Side-chain chemistry of a minibinder against a DinB-like protein

The site on this DinB-like domain-containing protein from Bacteroidota posed a problem of mixed chemistry. Long, charged side chains lay among hydrophobic groups and glycines, so a binder had to cover nonpolar surface while providing for nearby charges. Changes to a 77-residue minibinder were tried in sequence, each trial built on and compared with the running best. All interfaces were generated by modelling and all effects on binding predicted from them, with nothing measured.

Target sequence: MQNSINKIRQVRLFILRQLDGLSNEQLNRIPEGFNNNIIWNIAHLICAGQGLSYLRSGLPATVDQKYIVPFRTGTKPEGIIADAETDTIKELFINSIDDMERDYNNSIFQQQTYTPSEGIQKGYGITLSNIDDALDFLLYHEGLHSGQILALKRLVV

Starting binder: MDYGVFDDEMINFFLDKYEEVKNEGDENELYLAIDDILWFLIGDIPQSREDLERFMERFKERFPEDYEELKSLVFGN

The two are predicted to dock like this:
């Protein structure tokens, strides 16, 4: 599973490179046909990562709840996120995966009882019963939202 | 592991788990119980509008005090 964490990191670094030169207005823009924007998708990936790793392992998140709760499944942008906050979200995008790698390598997650997401298990028809299953799913989920980010980018540039 | 079948048994599964956690769980467990519902209904594989409405009607009947918050997440207000 170390390989999945590194793959997630590399995808996030690639996504951040794709955002170089975009303004805060472009990060916040909701194009016709979409219900969210680039910055929401980045924060949502942070939220999902924290939820399926730390929270479902019975551990506290390593990211402030202000960057998790507003970006959980079912949310959408409710206003413009200011430059300082979008900068923080971009930093957390990398820092949160570094935290996850550190704690995985120190066996922090593996010592915990894992609480599967029945929503994901029932919805996808898969098993997600430990941190390793979660990391496999998160790699897939990273790709899904990365695709949405790239589509949104084409509509705001 | 099979894709979930959206029927009354599946709806009751999530509503029963929510009730159990609401009565006996802590704040984090409650967050995760809602998260499970959201992942199932409107995650990466959203249910049909008809099925969303069916679930939410049943949720409202059993948990009227919690309905408005979940409604805003499921339907976007």
């Amino acid at each position: 599973m170390q390989n999945s964490i590194n793959k997630i990191r590399q995808v996030r670094l690639f996504i951040l490179r794709q955002l170089d030169g975009l303004s805060n207005e472009q990060l916040n823009r909701i194009p016709e046909g979409f219900n969210n924007n680039i910055i929401w998708n980045i924060a949502h990936l942070i939220c999902a990562g924290q939820g399926l790793s730390y929270l479902r392992s019975g551990l506290p998140a390593t990211v402030d709840q202000k960057y998790i709760v507003p970006f959980r499944t079912g949310t959408k942008p409710e206003g413009i996120i200011a430059d300082a906050e979008t900068d923080t979200i971009k930093e957390l995008f990398i820092n949160s995966i570094d935290d996850m790698e550190r704690d995985y390598n120190n066996s922090i997650f593996q010592q915990q009882t894992y609480t599967p997401s029945e929503g994901i298990q029932k919805g996808y028809g898969i098993t997600l019963s430990n941190i390793d299953d979660a990391l496999d799913f998160l790699l897939y989920h990273e790709g899904l939202h990365s695709g949405q980010i790239l589509a949104l980018k084409r509509l705001v540039v | 592991m099979d894709y979930g079948v959206f029927d009354d048994e599946m709806i009751n599964f999530f509503l029963d788990k929510y009730e159990e956690v609401k009565n006996e769980g802590d704040e984090n467990e409650l967050y995760l119980a809602i998260d499970d519902i959201l992942w199932f209904l409107i995650g990466d594989i959203p249910q049909s509008r008809e099925d969303l409405e069916r679930f939410m009607e049943r949720f409202k009947e059993r948990f009227p005090e919690d309905y408005e918050e979940l409604k805003s997440l499921v339907f976007g207000n």

In the starting model, the binder's second helix laid Tyr31 and Leu32 against target Leu55 and offered Asp35 and Asp36 to target Arg56. Binder Trp39 lay against target Gly119, Ile120, Phe137 and His141, while the first helix covered target Glu118 and Lys122.

In the first trial, N28Q+I42V raised predicted affinity. Binder Asn28 had no steady target contact, whereas glutamine, one methylene longer, hydrogen-bonded to the backbone of target Leu55 and Leu59 and rested against Leu55. Binder Val42, like the isoleucine, only grazed the target, and binder Asp44 gained a hydrogen bond to target His145. The added reach at position 28 was a plausible cause, though not isolated. Both changes were carried forward.

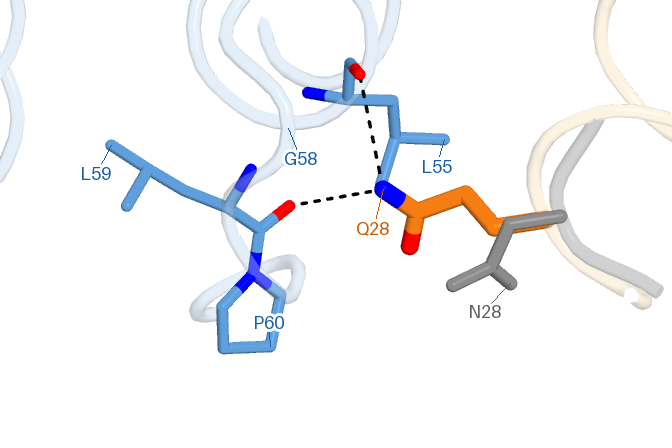
N28Q near target Leu55 and Leu59, with the old side chain gray, the new one orange and target residues blue. Dashes in these pictures mark polar contacts in a single prediction; some don't hold up in repeat predictions, and the text doesn't count them.

Y3P+Y18F+S72K left predicted affinity about level. Binder Pro3 kept the tyrosine's contact with target Gly125 but lost that with Lys122, which was apparently dispensable. Binder position 18 stayed off the interface, and Lys72 merely brushed target Glu78. The running best was unchanged.

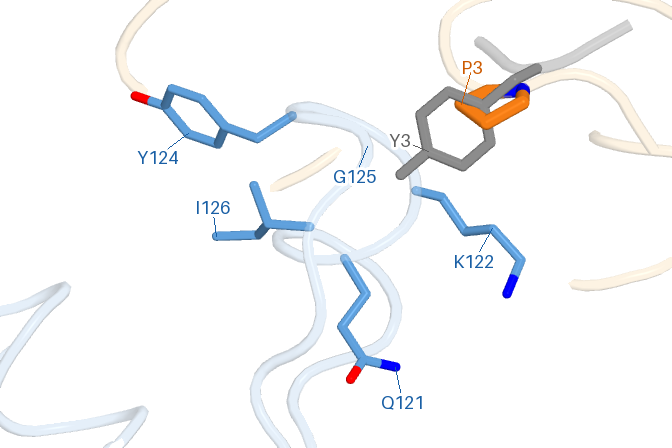
Y3P beside target Lys122 and Gly125.

Predicted affinity also held steady with I34V+S72K, which was not kept. Binder Val34 settled against target Arg72, which the isoleucine had only skimmed, and binder Lys72 found no steady partner. Position 34 seemed to tolerate the smaller branched side chain.

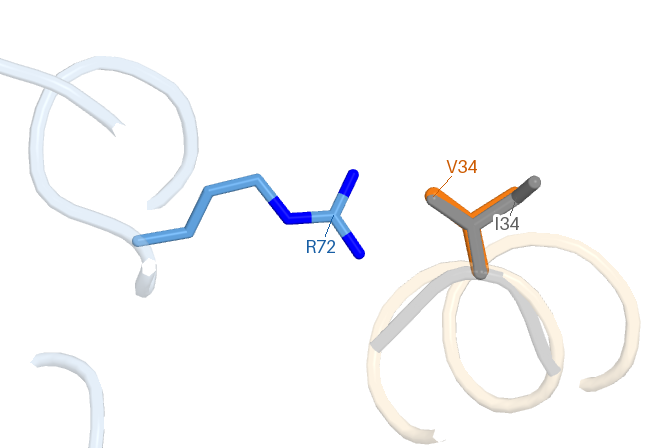
I34V beside target Arg72.

Y3P+I45F+E69A made no appreciable difference to predicted affinity and was set aside. Binder Pro3 made only glancing contacts, Phe45 lay against target Tyr124 as the isoleucine had, and position 69 remained away from the target. An aromatic ring at position 45 thus brought no evident advantage.

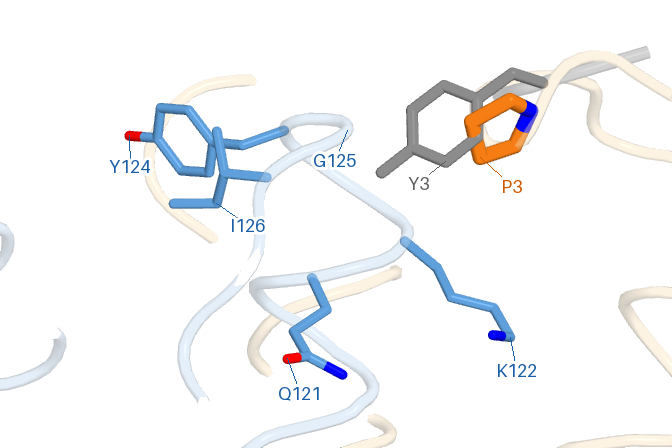
Y3P near target Gln121, Lys122 and Gly125.

With Y31Q+D36Y+G76W, predicted affinity fell steeply, and the binder could not be placed reliably. Binder Tyr31 had covered target Leu55 and Arg72, while Gly76 was peripheral. Binder Asp36 had formed a salt bridge with target Arg56 and hydrogen bonds to Ser117 and the Glu118 backbone. A bulky, neutral tyrosine probably could not replace that network, although the other changes may have contributed.

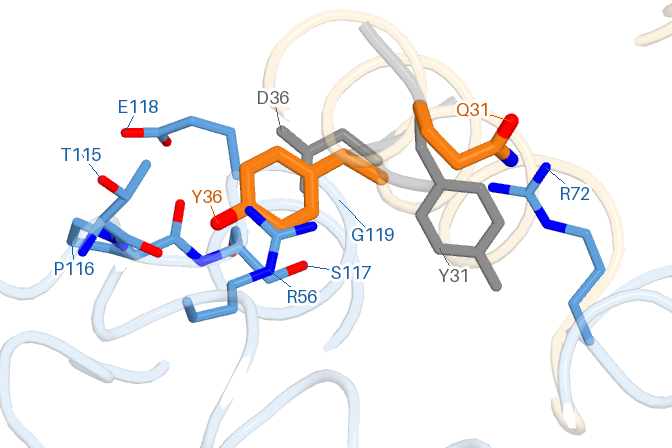
D36Y and Y31Q laid onto the earlier design's pose, near target Arg56, Arg72 and Ser117.

D36T+F40Y caused a large fall in predicted affinity. Binder Thr36 still hydrogen-bonded to target Arg56, but the charge pairing and the bonds to Ser117 and Glu118 were gone. Binder Tyr40 covered target Gly119, Lys122 and Gly123 as phenylalanine had. The salt bridge from binder Asp35 to target Arg72 also disappeared. One neutral hydroxyl appeared a poor substitute for a carboxylate serving several partners.

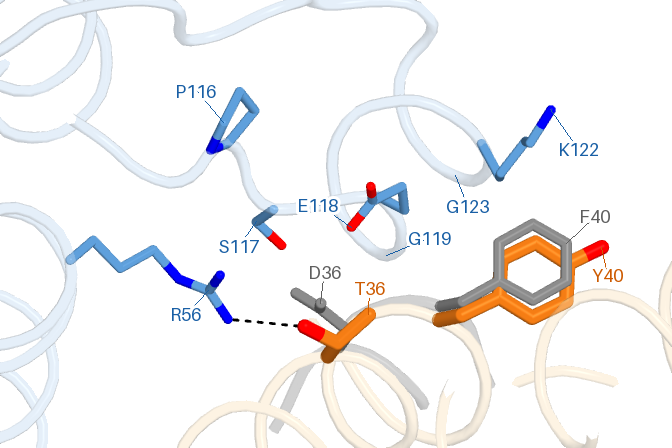
D36T and F40Y near target Arg56, Ser117, Gly119 and Lys122.

Predicted affinity dropped sharply on introducing F14E+L32K+I34A, and no dependable pose emerged. Binder Phe14 had covered target Glu118, Gly119 and Lys122, and Leu32 had lain on target Leu55 and Arg56. Each replacement would trade nonpolar contact for a like charge, glutamate near Glu118 and lysine near Arg56. These seemed likelier causes than trimming the marginal binder Ile34.

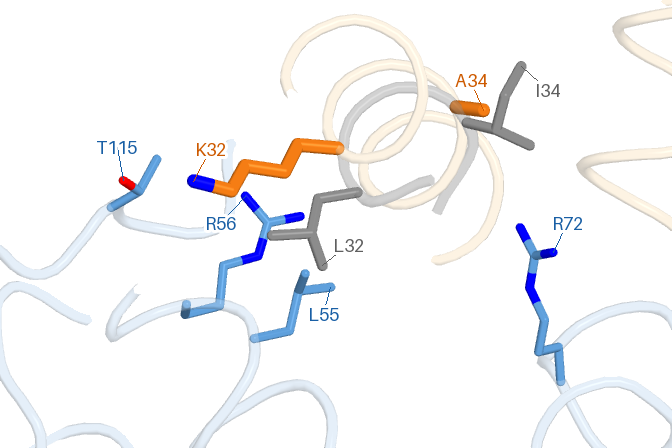
L32K and I34A near target Leu55, Arg56 and Arg72.

F14Y+Q28M+V42A lowered predicted affinity greatly. Binder Tyr14 hydrogen-bonded to the target Glu118 backbone but no longer covered Lys122. Binder Met28, lacking an amide, touched target Leu55 without glutamine's hydrogen bonds, and Ala42 remained marginal. Two binder bonds to target Arg72 were also lost. The new polar contact apparently did not compensate.

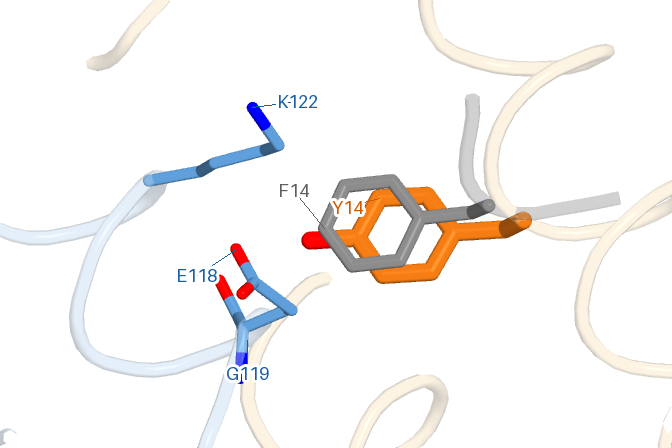
F14Y beside target Glu118, Gly119 and Lys122.

L38Q+G43L+N77K brought a steep fall in predicted affinity. Binder Gln38 added hydrogen bonds to target Arg72 and the Thr73 backbone, where leucine had simply rested. Leu43 reached target Ile120, Gly123 and Tyr124, beyond the glycine's range, and Lys77 grazed target Glu78. However, binder Gln28 lost contacts and Asp35 lost its bridge to target Arg72, suggesting that the new contacts came from a shifted, poorer fit.

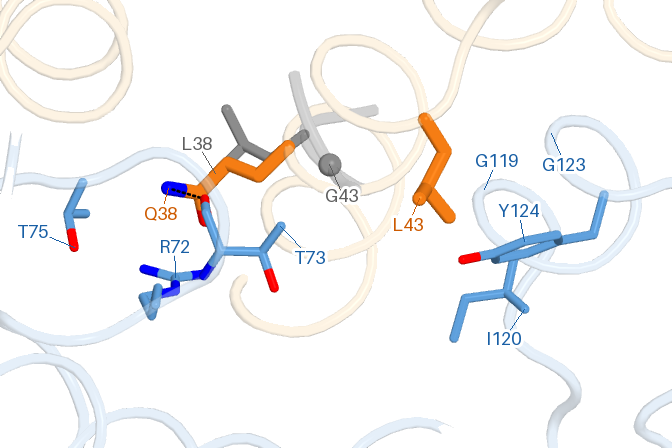
L38Q and G43L near target Arg72, Thr73, Ile120 and Tyr124.

Predicted affinity rose with Y3P+F6V+V21A, and all three changes joined the running best. Binder Pro3 again kept target Gly125 and released Lys122, while positions 6 and 21 had no steady target contact before or after. The contacts did not explain the gain. Since Y3P had appeared in two neutral trials, the other changes or their combination may have mattered.

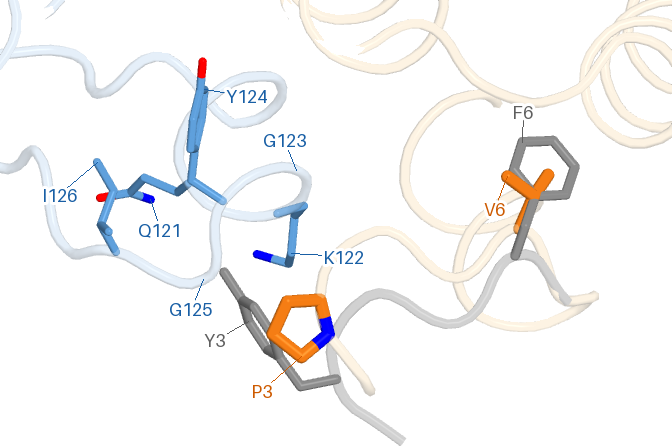
Y3P and F6V near target Lys122, Tyr124 and Gly125.

D36I+W39T sent predicted affinity far down and left no credible pose. Isoleucine could make none of the polar bonds of binder Asp36, and threonine was presumably too small to span the target surface from Gly119 to His141 that Trp39 had covered. Either loss might have sufficed.

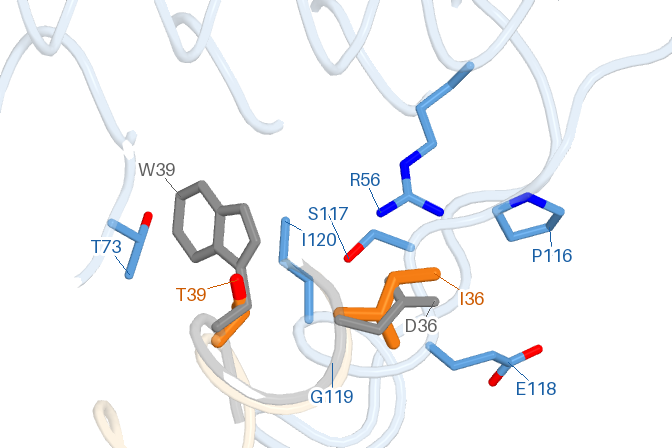
W39T and D36I laid onto the earlier design's pose, near target Arg56, Gly119 and Ile120.

For D36L+G43E, predicted affinity again fell heavily, with the placement uncertain. Leucine resembles aspartate in shape but cannot pair with target Arg56, which suggested that polarity mattered at binder position 36. The charged side chain replacing binder Gly43, which had just brushed target Thr73, was a second possible cause.

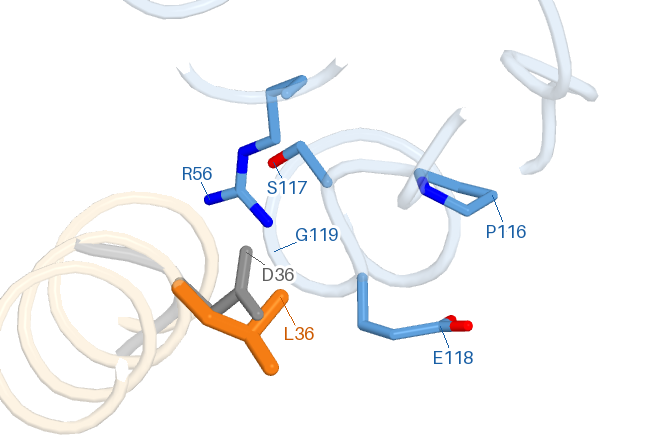
D36L laid onto the earlier design's pose, near target Arg56 and Ser117.

A large loss of predicted affinity followed D35N+D36Q+L38F, which gave no trustworthy pose. The amides could still hydrogen-bond in principle, but both salt bridges to target Arg56 were removed, pointing to a need for negative charge. Phenylalanine also added bulk where binder Leu38 had met target Arg72 and Thr73.

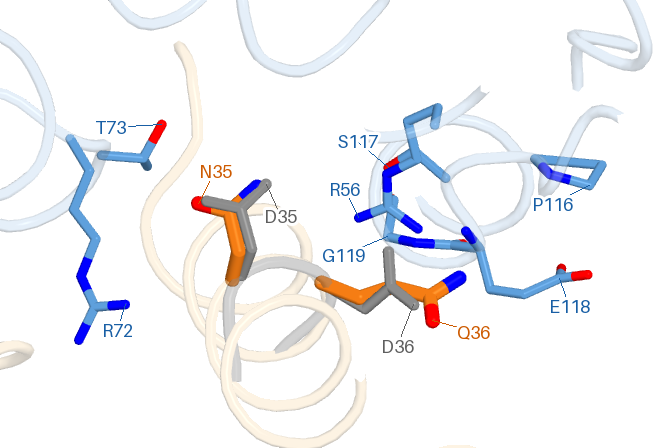
D36Q and D35N laid onto the earlier design's pose, near target Arg56, Arg72 and Ser117.

L38F+F40H+L73Q reduced predicted affinity severely. Binder Phe38 retained the leucine's partners, and position 73 stayed peripheral. The smaller, more polar His40 lost target Gly123, and binder Asp44 lost its hydrogen bond to neighbouring target Tyr124. Poorer coverage of this glycine-rich patch was one possible explanation.

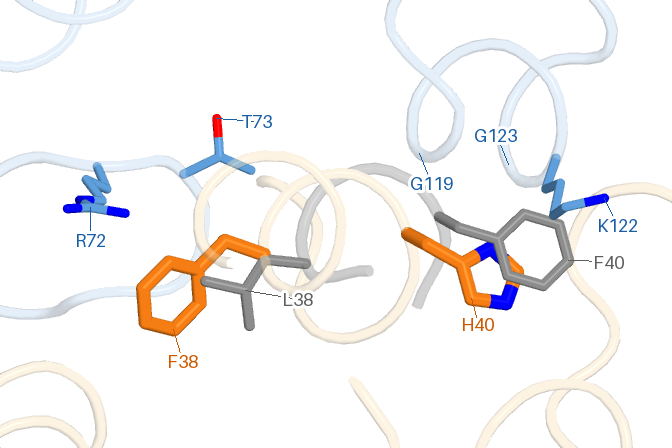
F40H and L38F near target Arg72, Thr73, Gly119 and Gly123.

Under M10F+V42P, predicted affinity fell a long way. Binder Phe10 met target Lys122 as methionine had, and Pro42 pressed on target Gly74, which valine had only grazed. Although binder Trp39 and Asp44 gained contacts, Phe40 left target Gly119 and Lys122. Proline may have distorted the end of the second helix, or the new ring may have displaced Phe40.

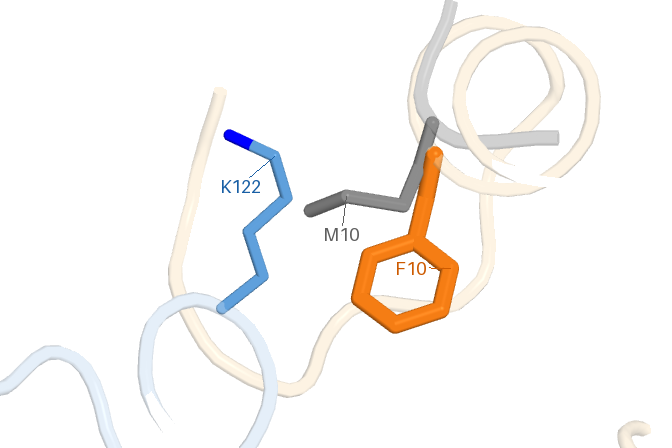
M10F beside target Lys122.

I34V+F40Y lowered predicted affinity plainly but not drastically. Both binder positions kept their contacts, which therefore offered no explanation. Because I34V had been tolerated earlier, suspicion fell on Tyr40, whose hydroxyl may be costly to bury against target glycines.

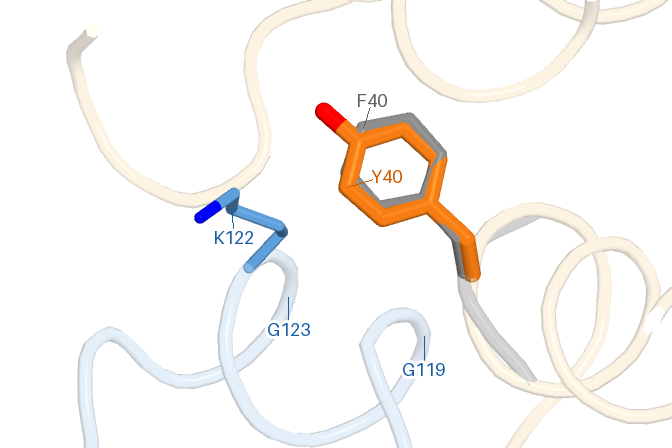
F40Y against target Gly119, Lys122 and Gly123.

F14S+Y31F+G43Q produced a sharp fall in predicted affinity. Binder Ser14 gave up the ring's coverage of target Glu118 and Gly119 and scarcely reached Lys122, while Phe31 kept the tyrosine's partners. Binder Gln43 gained hydrogen bonds to target His44 and His141, but binder Asp36 now lay close to the like charge of target Glu118. Lost coverage and repulsion probably outweighed the new bonds.

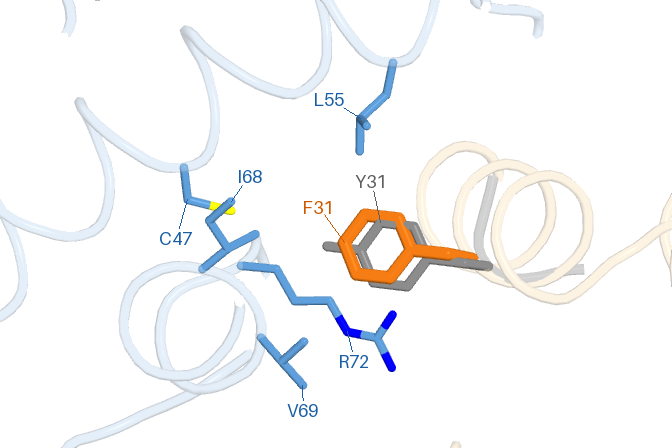
Y31F near target Leu55, Ile68 and Arg72.

The overall best design carried Y3P+F6V+V21A+N28Q+I42V. Its predicted affinity was far above that of the start, and its interface was modelled with confidence. Binder Gln28 was no longer among its steady contacts, so the role of that residue remained uncertain.

Final binder: MDPGVVDDEMINFFLDKYEEAKNEGDEQELYLAIDDILWFLVGDIPQSREDLERFMERFKERFPEDYEELKSLVFGN

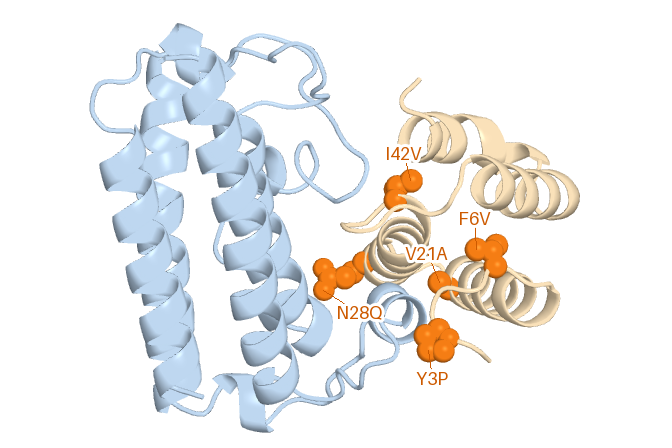
The final complex, with the target pale blue, the binder pale orange and side chains that differ from the start as orange spheres.

The predictions favored aspartates at binder positions 35 and 36 facing target Arg56, with Asp36 also bonding to Ser117 and the Glu118 backbone. They favored phenylalanines at 14 and 40 over target Gly119 and Lys122, and tryptophan at 39 reaching target Ile120, Phe137 and His141. Binder Tyr31, Leu32 and Leu38 supplied nonpolar cover around target Leu55, Arg56 and Arg72, and binder Asp44 bonded to target Tyr124. Every variant that replaced binder Asp36, Phe14, Phe40 or Gly43 fared worse, though none of those changes was tested alone. The predictions therefore argued against neutralizing the aspartates, making those rings smaller or more polar, adding a side chain at 43 or placing proline at 42, and favored exploring positions at the rim and outside the interface.